Interviewer: The target is the hydrogenase maturation factor HypA from Bacillota.

Target sequence: MHELSLMEGVMEIVKDSAAQNNIKRVKHLKLVVGKFSMALPDSLRFAFDALAGVEELFQGAVLEIEEKDIICLCQQCQQRTTIEDGFHFVCSSCGSIRLEIVQGRELYLDYYEGDEN

Starting binder: VKIFELEIEFDPEKEVWRYRNVNGELLEYHNHFDSERDRLLHALGAIALFLFRLAKKLGDEEAVEKVIKIFKEIVKIFKQ

Predicted structure:
């Protein structure tokens, strides 16, 4: 399962970073997830909630997810189109399907926050 | 204290997630599929996630809550 495996990796790396920075408790994590990424926010929350429940470092931690829209540049008319439903890739101005995705592939941990003592 | 940005990408050839710091350095993450216990947990996780998504699609909020609760207990058992 992609989102469980993804979140396990994030939390393991955060755990290592927290140890190196003398962080005793993580309070907040922020992920930025594009709608054209391979990860779904609800699935990430499902994984996080289960995994955080067994690690003292993450007790009470809040997962924030910022979701980025899919924005395409039309190769025919050069207008930008937001793909709101995630699968109708058609220029809203001219009807062309010749689109380049310029936003929506984002997938990163923006930051985490914690208490040193 | 706010600490660091971490890029996440899927490697389709090896079918694993990769994590990079702001300098582009690949951070080590060891896949925990090497043991029978880890493989079983992830198989159960895939089933639980499928049920979670199905329950949400059907609008069955009671089923959603039950699947969440069950999976949390499964994780507790396997991560002890």
């Amino acid at each position: 399962m992609h989102e469980l495996s993804l979140m396990e990796g994030v939390m393991e790396i955060v755990k290592d970073s927290a140890a190196q920075n003398n962080i005793k408790r993580v309070k907040h994590l922020k992920l930025v997830v594009g709608k054209f990424s391979m990860a779904l926010p609800d699935s990430l929350r499902f994984a996080f909630d289960a995994l955080a429940g067994v690690e003292e470092l993450f007790q009470g931690a809040v997962l924030e997810i910022e979701e980025k829209d899919i924005i395409c540049l039309c190769q025919q008319c050069q207008q930008r189109t937001t793909i709101e439903d995630g699968f109708h890739f058609v220029c809203s101005s001219c009807g062309s399907i010749r689109l380049e995705i310029v936003q929506g592939r984002e997938l990163y941990l923006d930051y985490y926050e914690g208490d040193e003592n | 204290v706010k600490i660091f940005e971490l890029e996440i990408e899927f490697d389709p050839e090896k079918e694993v997630w990769r994590y990079r710091n702001v300098n582009g350095e690949l951070l080590e993450y060891h896949n925990h599929f090497d043991s029978e216990r880890d493989r079983l947990l992830h198989a159960l996780g895939a089933i639980a996630l499928f049920l979670f998504r199905l329950a949400k699609k059907l609008g069955d909020e009671e089923a959603v809550e039950k699947v969440i609760k069950i999976f949390k207990e499964i994780v507790k058992i396997f991560k002890q």

All structures and binding effects here are computed, and only experiments could confirm them.

The first design gives the binder glutamate in place of Val1, glycine for Phe4, arginine for Tyr19 and isoleucine for Ala48. How does it fare?

Designer: It ranks about level with its parent, the starting binder, which stays. Glycine gives up packing on target Ile13, Ser17 and Tyr112, but binder Leu6 picks up Tyr112 and Arg19 hydrogen-bonds to target Gln20. Gains may be offsetting losses.

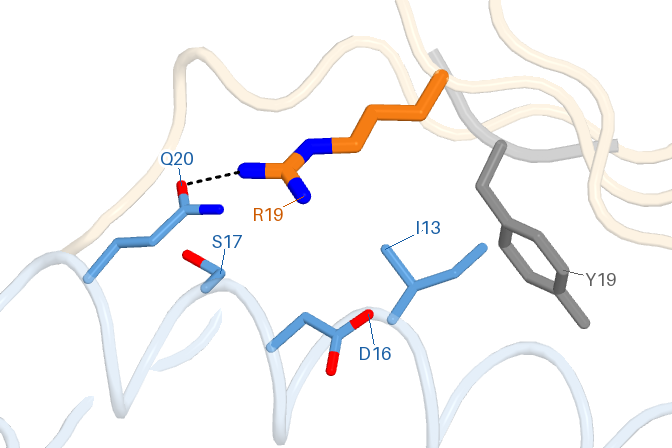
Arginine in place of Tyr19 near target Ile13 and Gln20, with the old binder laid onto the new pose (old side chain gray, new orange, target residues blue). Here and below, any dashes link polar atoms that lie close in one sampled model; only those that persist from model to model count as bonds in the text.

Interviewer: What about leucine in place of Val1, lysine for Leu6, phenylalanine for Leu27 and proline for Phe52?

Designer: That ranks far worse, with no reliable placement on the target. Proline may disrupt the binder's first helix, and lysine puts charge where leucine met target Ile13 and Leu109, but neither swap is isolated.

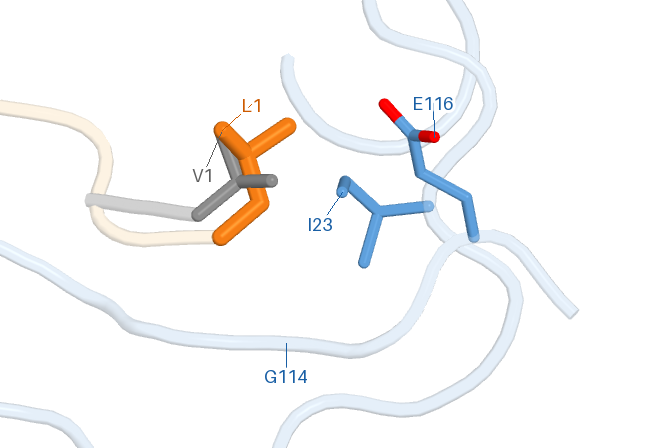
Leucine in place of Val1, with target Ile23, Gly114 and Glu116.

Interviewer: And leucine in place of Phe4, isoleucine for Phe52, histidine for Phe71 and leucine for Lys76?

Designer: The predicted effect is strongly negative, and the binding geometry is uncertain. The parent's Phe52 and Phe71 both rest against target Phe46, so replacing them together may weaken that aromatic cluster.

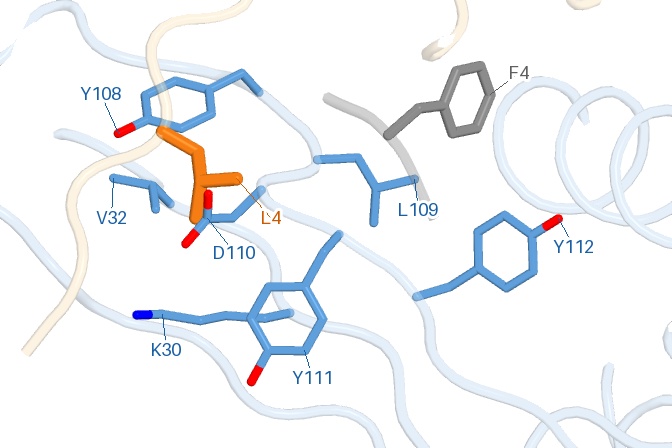
Leucine in place of Phe4, laid onto the parent's pose, with target Asp110, Tyr111 and Tyr112.

Interviewer: Suppose glutamine replaces Ile3, with threonine for Phe10, valine for Phe52 and asparagine for Lys79.

Designer: It is predicted to bind far worse, and has no dependable pose. Plausible costs include Ile3's packing on target Ile23 and Tyr112, Phe52's on target Phe46, and Lys79's salt bridge to target Glu8.

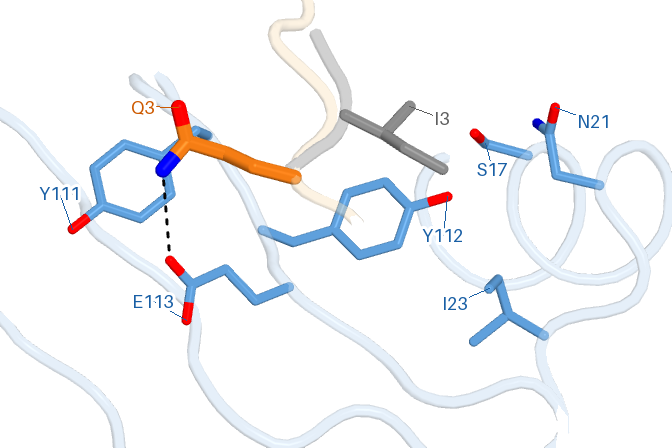
Glutamine in place of Ile3, with target Asn21, Ile23 and Tyr112.

Interviewer: What does leucine in place of Phe71 do alone?

Designer: It ranks worse. Leucine still meets target Phe46 and Ala50 but no longer reaches target Leu4. The larger ring seems better suited to spanning this hydrophobic patch between target helices.

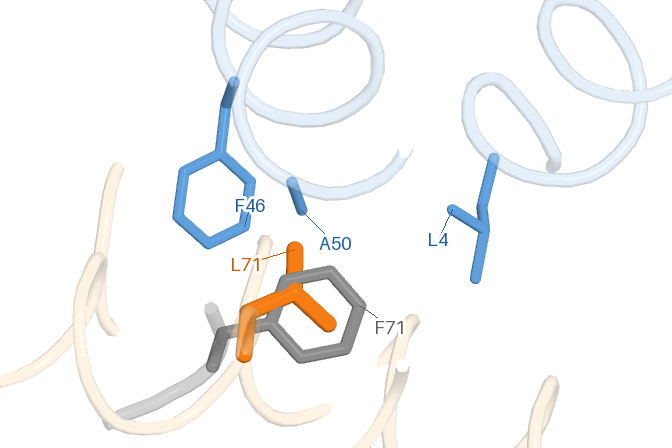
Leucine in place of Phe71, with target Leu4, Phe46 and Ala50.

Interviewer: And asparagine in place of Val1?

Designer: That ranks far better and becomes the parent. Valine made a backbone hydrogen bond to target Gly114, whereas asparagine lies against target Glu113 and hydrogen-bonds to it. The pose also shifts: binder Lys2 takes over the Gly114 bond and forms a salt bridge with target Glu116, while binder Phe4 replaces Ile3 against target Asn21, Ile23 and Tyr112. The benefit may come from this realigned strand as much as from the new amide.

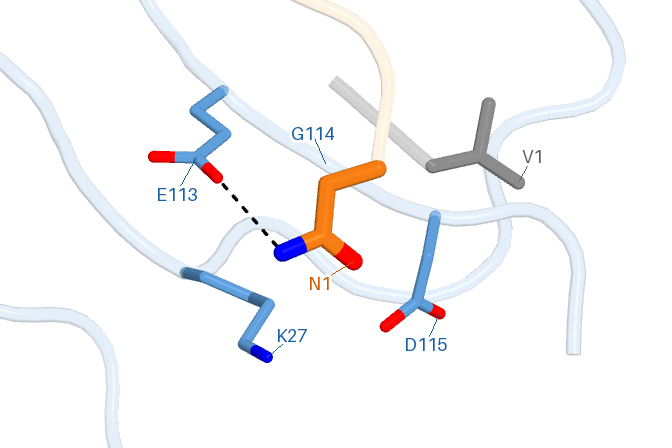
Asparagine in place of Val1 near target Glu113 and Gly114, with the old binder laid onto the new pose.

Interviewer: How does tyrosine in place of Glu5 compare?

Designer: The predicted effect is neutral, so the parent stays. Glutamate only grazes target Asp110 and Tyr111. Tyrosine settles against Tyr111, but that extra packing apparently adds little.

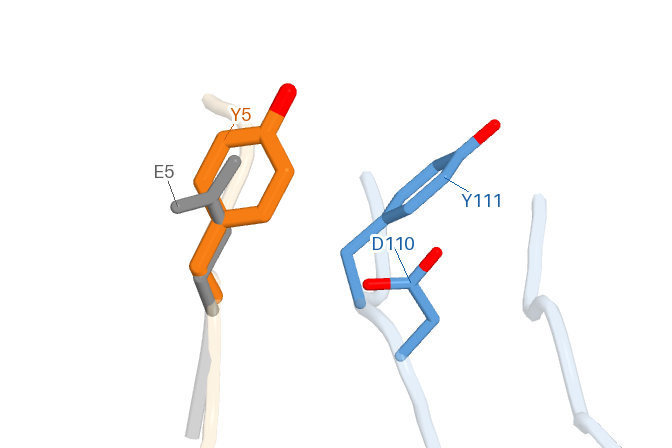
Tyrosine in place of Glu5, with target Asp110 and Tyr111.

Interviewer: What about valine in place of Phe4?

Designer: It ranks about the same and is not kept. Valine loses target Asn21 and Ile23 but retains the packing and backbone hydrogen bond with target Tyr112. Valine suits strands, and a new hydrogen bond from binder Lys2 to Asn21 may compensate.

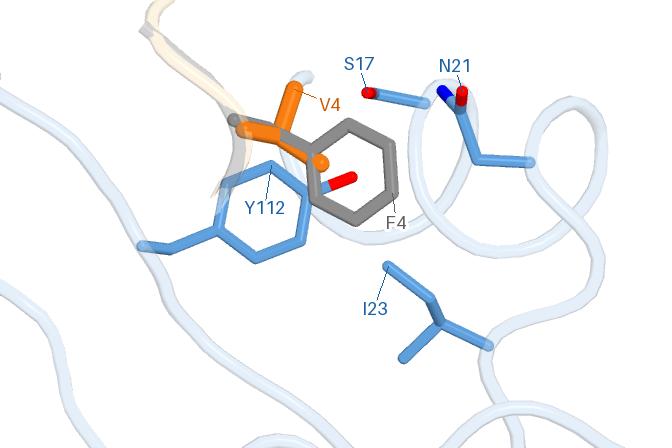
Valine in place of Phe4, with target Asn21, Ile23 and Tyr112.

Interviewer: Take leucine in place of Phe10, serine for His42, methionine for Ala48 and glutamate for Lys76.

Designer: This design ranks far worse. The short serine loses histidine's hydrogen bonds to target Ser5 and Glu8, along with its packing on target Leu4. Binder Leu10 keeps target Leu6 and Leu107 but lets go of Met1, while the other swaps keep their partners. Losing His42 is a plausible cause, though it is not tested alone.

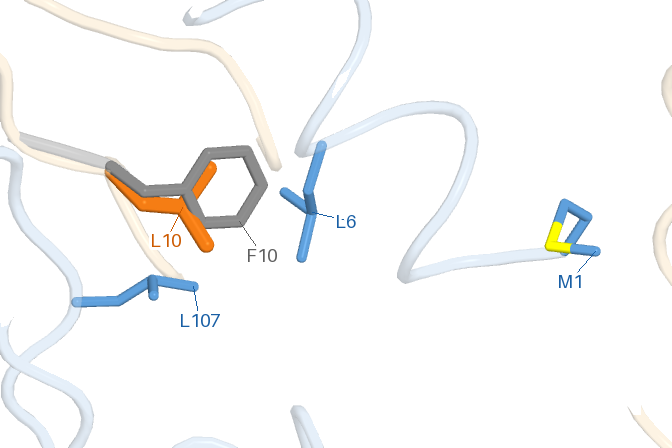
Leucine in place of Phe10, with target Met1, Leu6 and Leu107.

Interviewer: And tryptophan in place of Tyr19, threonine for Gly45, asparagine for Leu49 and glutamate for Phe71?

Designer: Binding is predicted to be far worse, and the complex is too uncertain to read. The parent's Leu49 and Phe71 both cover target Phe46, a nonpolar surface probably ill suited to an amide and a carboxylate.

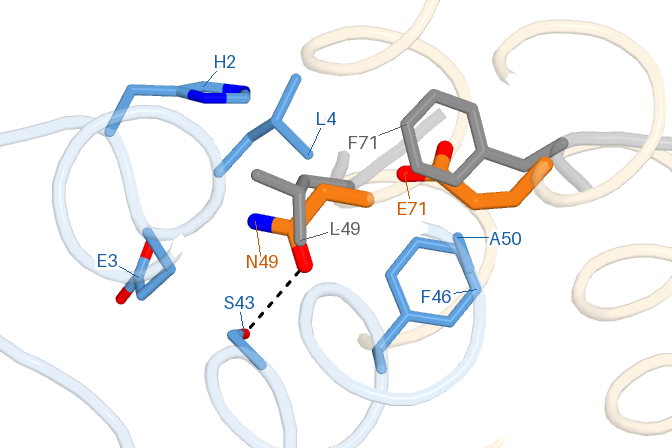
Asparagine in place of Leu49 and glutamate in place of Phe71, with target Leu4, Ser43, Phe46 and Ala50.

Interviewer: What happens with arginine in place of Asn1, tyrosine for Phe4, tryptophan for Tyr19 and isoleucine for Ala48?

Designer: The predicted effect is strongly negative. Arginine trades the hydrogen bond with target Glu113 for a salt bridge, and the others keep their partners. The contacts don't explain the drop.

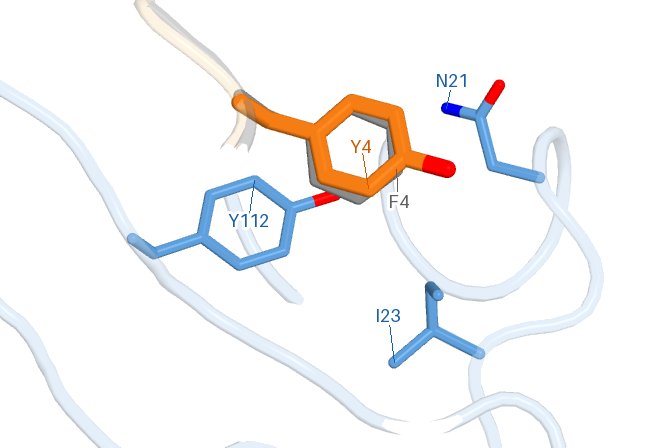
Tyrosine in place of Phe4, with target Asn21, Ile23 and Tyr112.

Interviewer: How about just leucine in place of Phe52?

Designer: It ranks level with the parent, which stays. Leucine keeps target Phe46 but leaves target Asp42, and binder Lys56 loses its salt bridge to that aspartate. Covering Phe46 from this position apparently needs no aromatic ring.

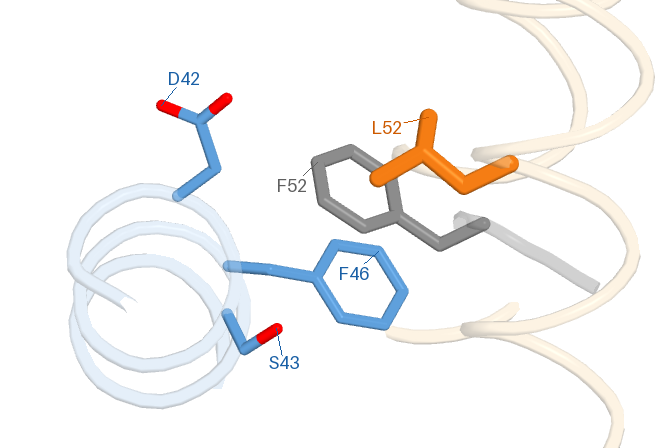
Leucine in place of Phe52, with target Asp42, Ser43 and Phe46.

Interviewer: And threonine in place of Asn31?

Designer: Predicted binding is essentially unchanged, and the swap is dropped. Asparagine rests against target Ser5 while threonine hardly reaches it, suggesting that this loop contact matters little.

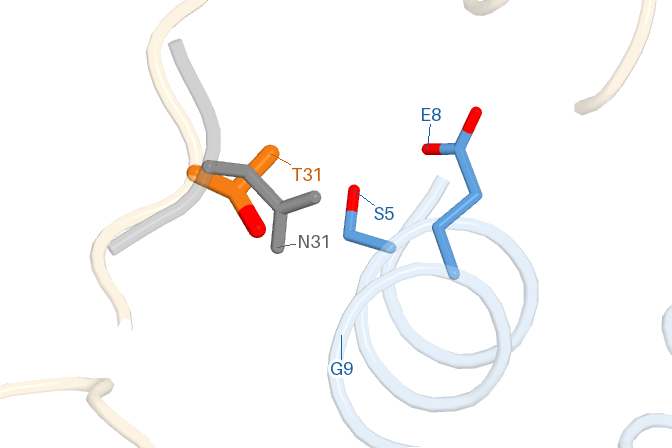
Threonine in place of Asn31, with target Ser5, Glu8 and Gly9.

Interviewer: Consider leucine in place of Lys2, valine for Ile3, alanine for Phe10 and glycine for Lys56.

Designer: It ranks worse. The lysines' salt bridges to target Glu116 and Asp42 disappear. Alanine keeps the backbone bond to target Leu107 but cannot reach target Met1 or Leu6, and binder Trp17 loses contact with Leu107. Lost charge pairing and thinner packing could both contribute.

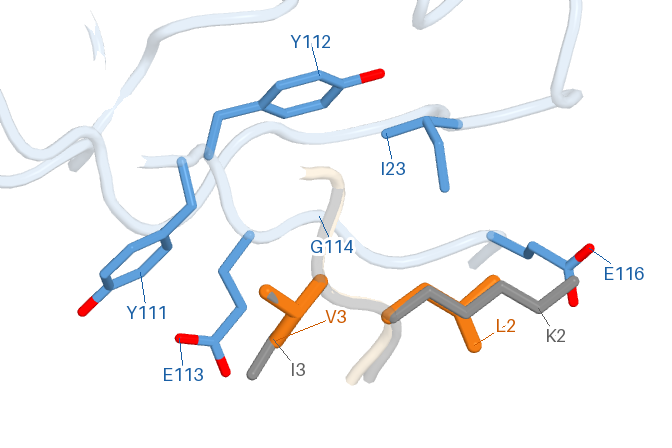
Leucine in place of Lys2 and valine in place of Ile3, with target Ile23, Tyr111, Glu113 and Glu116.

Interviewer: What does methionine in place of Ile8 do?

Designer: It is predicted to bind better and becomes the parent. Methionine keeps the contacts with target Ile13 and Leu109, including the backbone bond to Leu109, and adds target Val10. Binder Leu6 also gains target Ser17. The longer, flexible side chain probably fits the space between the target's helix and strand more fully.

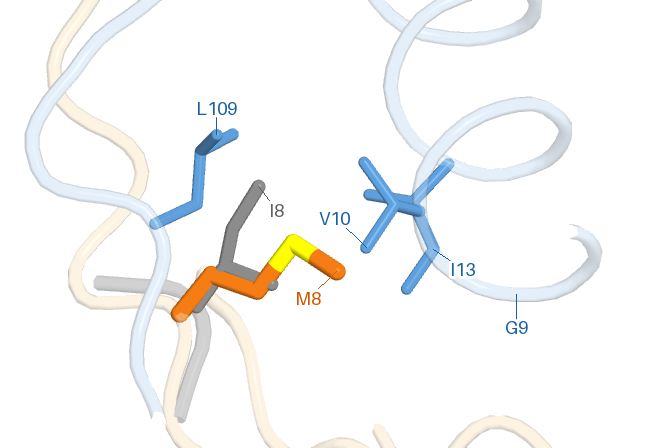
Methionine in place of Ile8, with target Val10, Ile13 and Leu109.

Interviewer: And arginine in place of both Ile3 and Glu5, with phenylalanine for Leu41 and lysine for Ile68?

Designer: The predicted effect is positive, and all four swaps carry forward. Arg3 and Arg5 form salt bridges with target Glu113 and Asp110, respectively, and both lie against target Tyr111. Phe41 packs against target Leu4, which leucine only brushed, and Lys68 maintains contact with target Phe46. Matching the acidic strand with positive charge may help, but no single swap can take the credit.

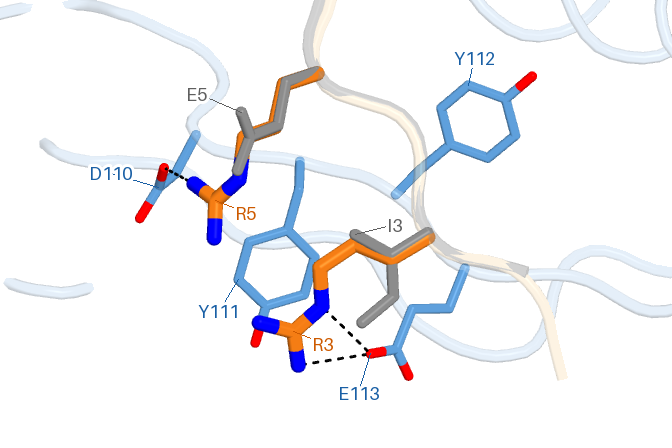
Arginines in place of Ile3 and Glu5, with target Asp110, Tyr111 and Glu113.

Interviewer: What about isoleucine in place of Lys76?

Designer: It ranks about the same, so the parent stays. Either side chain meets target Val54, suggesting that lysine's hydrocarbon stem already suffices. A new contact between binder Ala46 and target Met1 brings no evident gain.

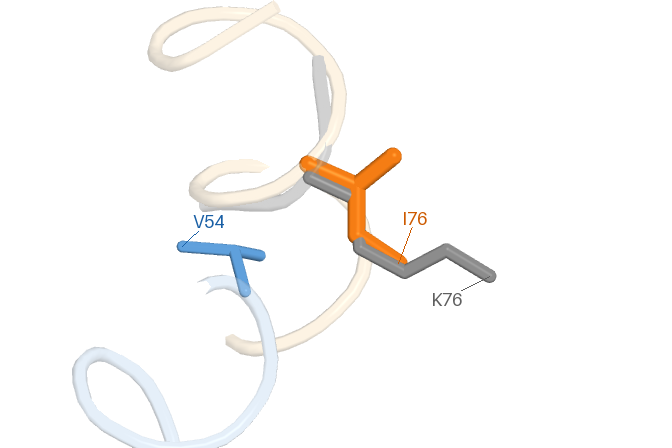
Isoleucine in place of Lys76, with target Val54.

Interviewer: Which design is best overall?

Designer: The one carrying Asn1, Arg3, Arg5, Met8, Phe41 and Lys68. It ranks far better than the start, and its interface is predicted with confidence.

Its sequence: NKRFRLEMEFDPEKEVWRYRNVNGELLEYHNHFDSERDRLFHALGAIALFLFRLAKKLGDEEAVEKVKKIFKEIVKIFKQ

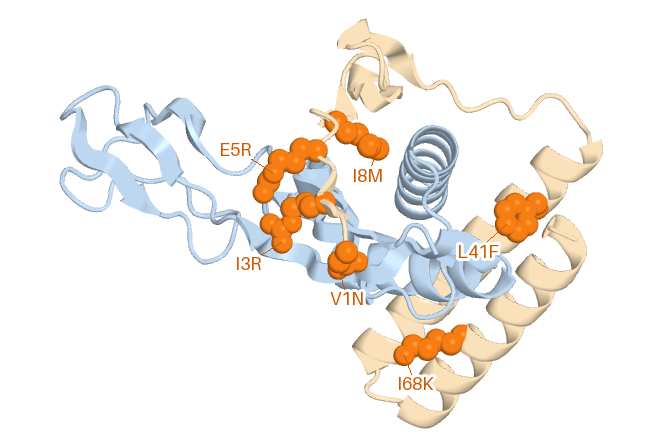
The whole final complex, with the target pale blue, the binder pale orange and side chains that differ from the start as orange spheres.

Interviewer: So what does this target want from a binder?

Designer: The predictions favor backbone pairing along the target strand from Leu107 to Gly114, through binder positions 2, 4, 8 and 10. Asparagine at 1 and methionine at 8 have the clearest support, since each helps as a single swap. Positive side chains at 2, 3 and 5 complement target Glu116, Glu113 and Asp110, although that evidence comes from combined swaps. Nearby, binder Phe10 and Trp17 cover target Leu6 and Leu107.

On the helical side, they favor hydrophobic cover for target Leu4, Phe46 and Ala50, supplied by binder Phe41, Leu49, Phe52 and Phe71, with His42 hydrogen-bonding to target Glu8. Valine at 4, leucine at 52 and isoleucine at 76 are each tolerated. The predictions argue against shrinking Phe71 and, less directly, against polar residues at 49 or 71, proline at 52 and small side chains at 10 or 42.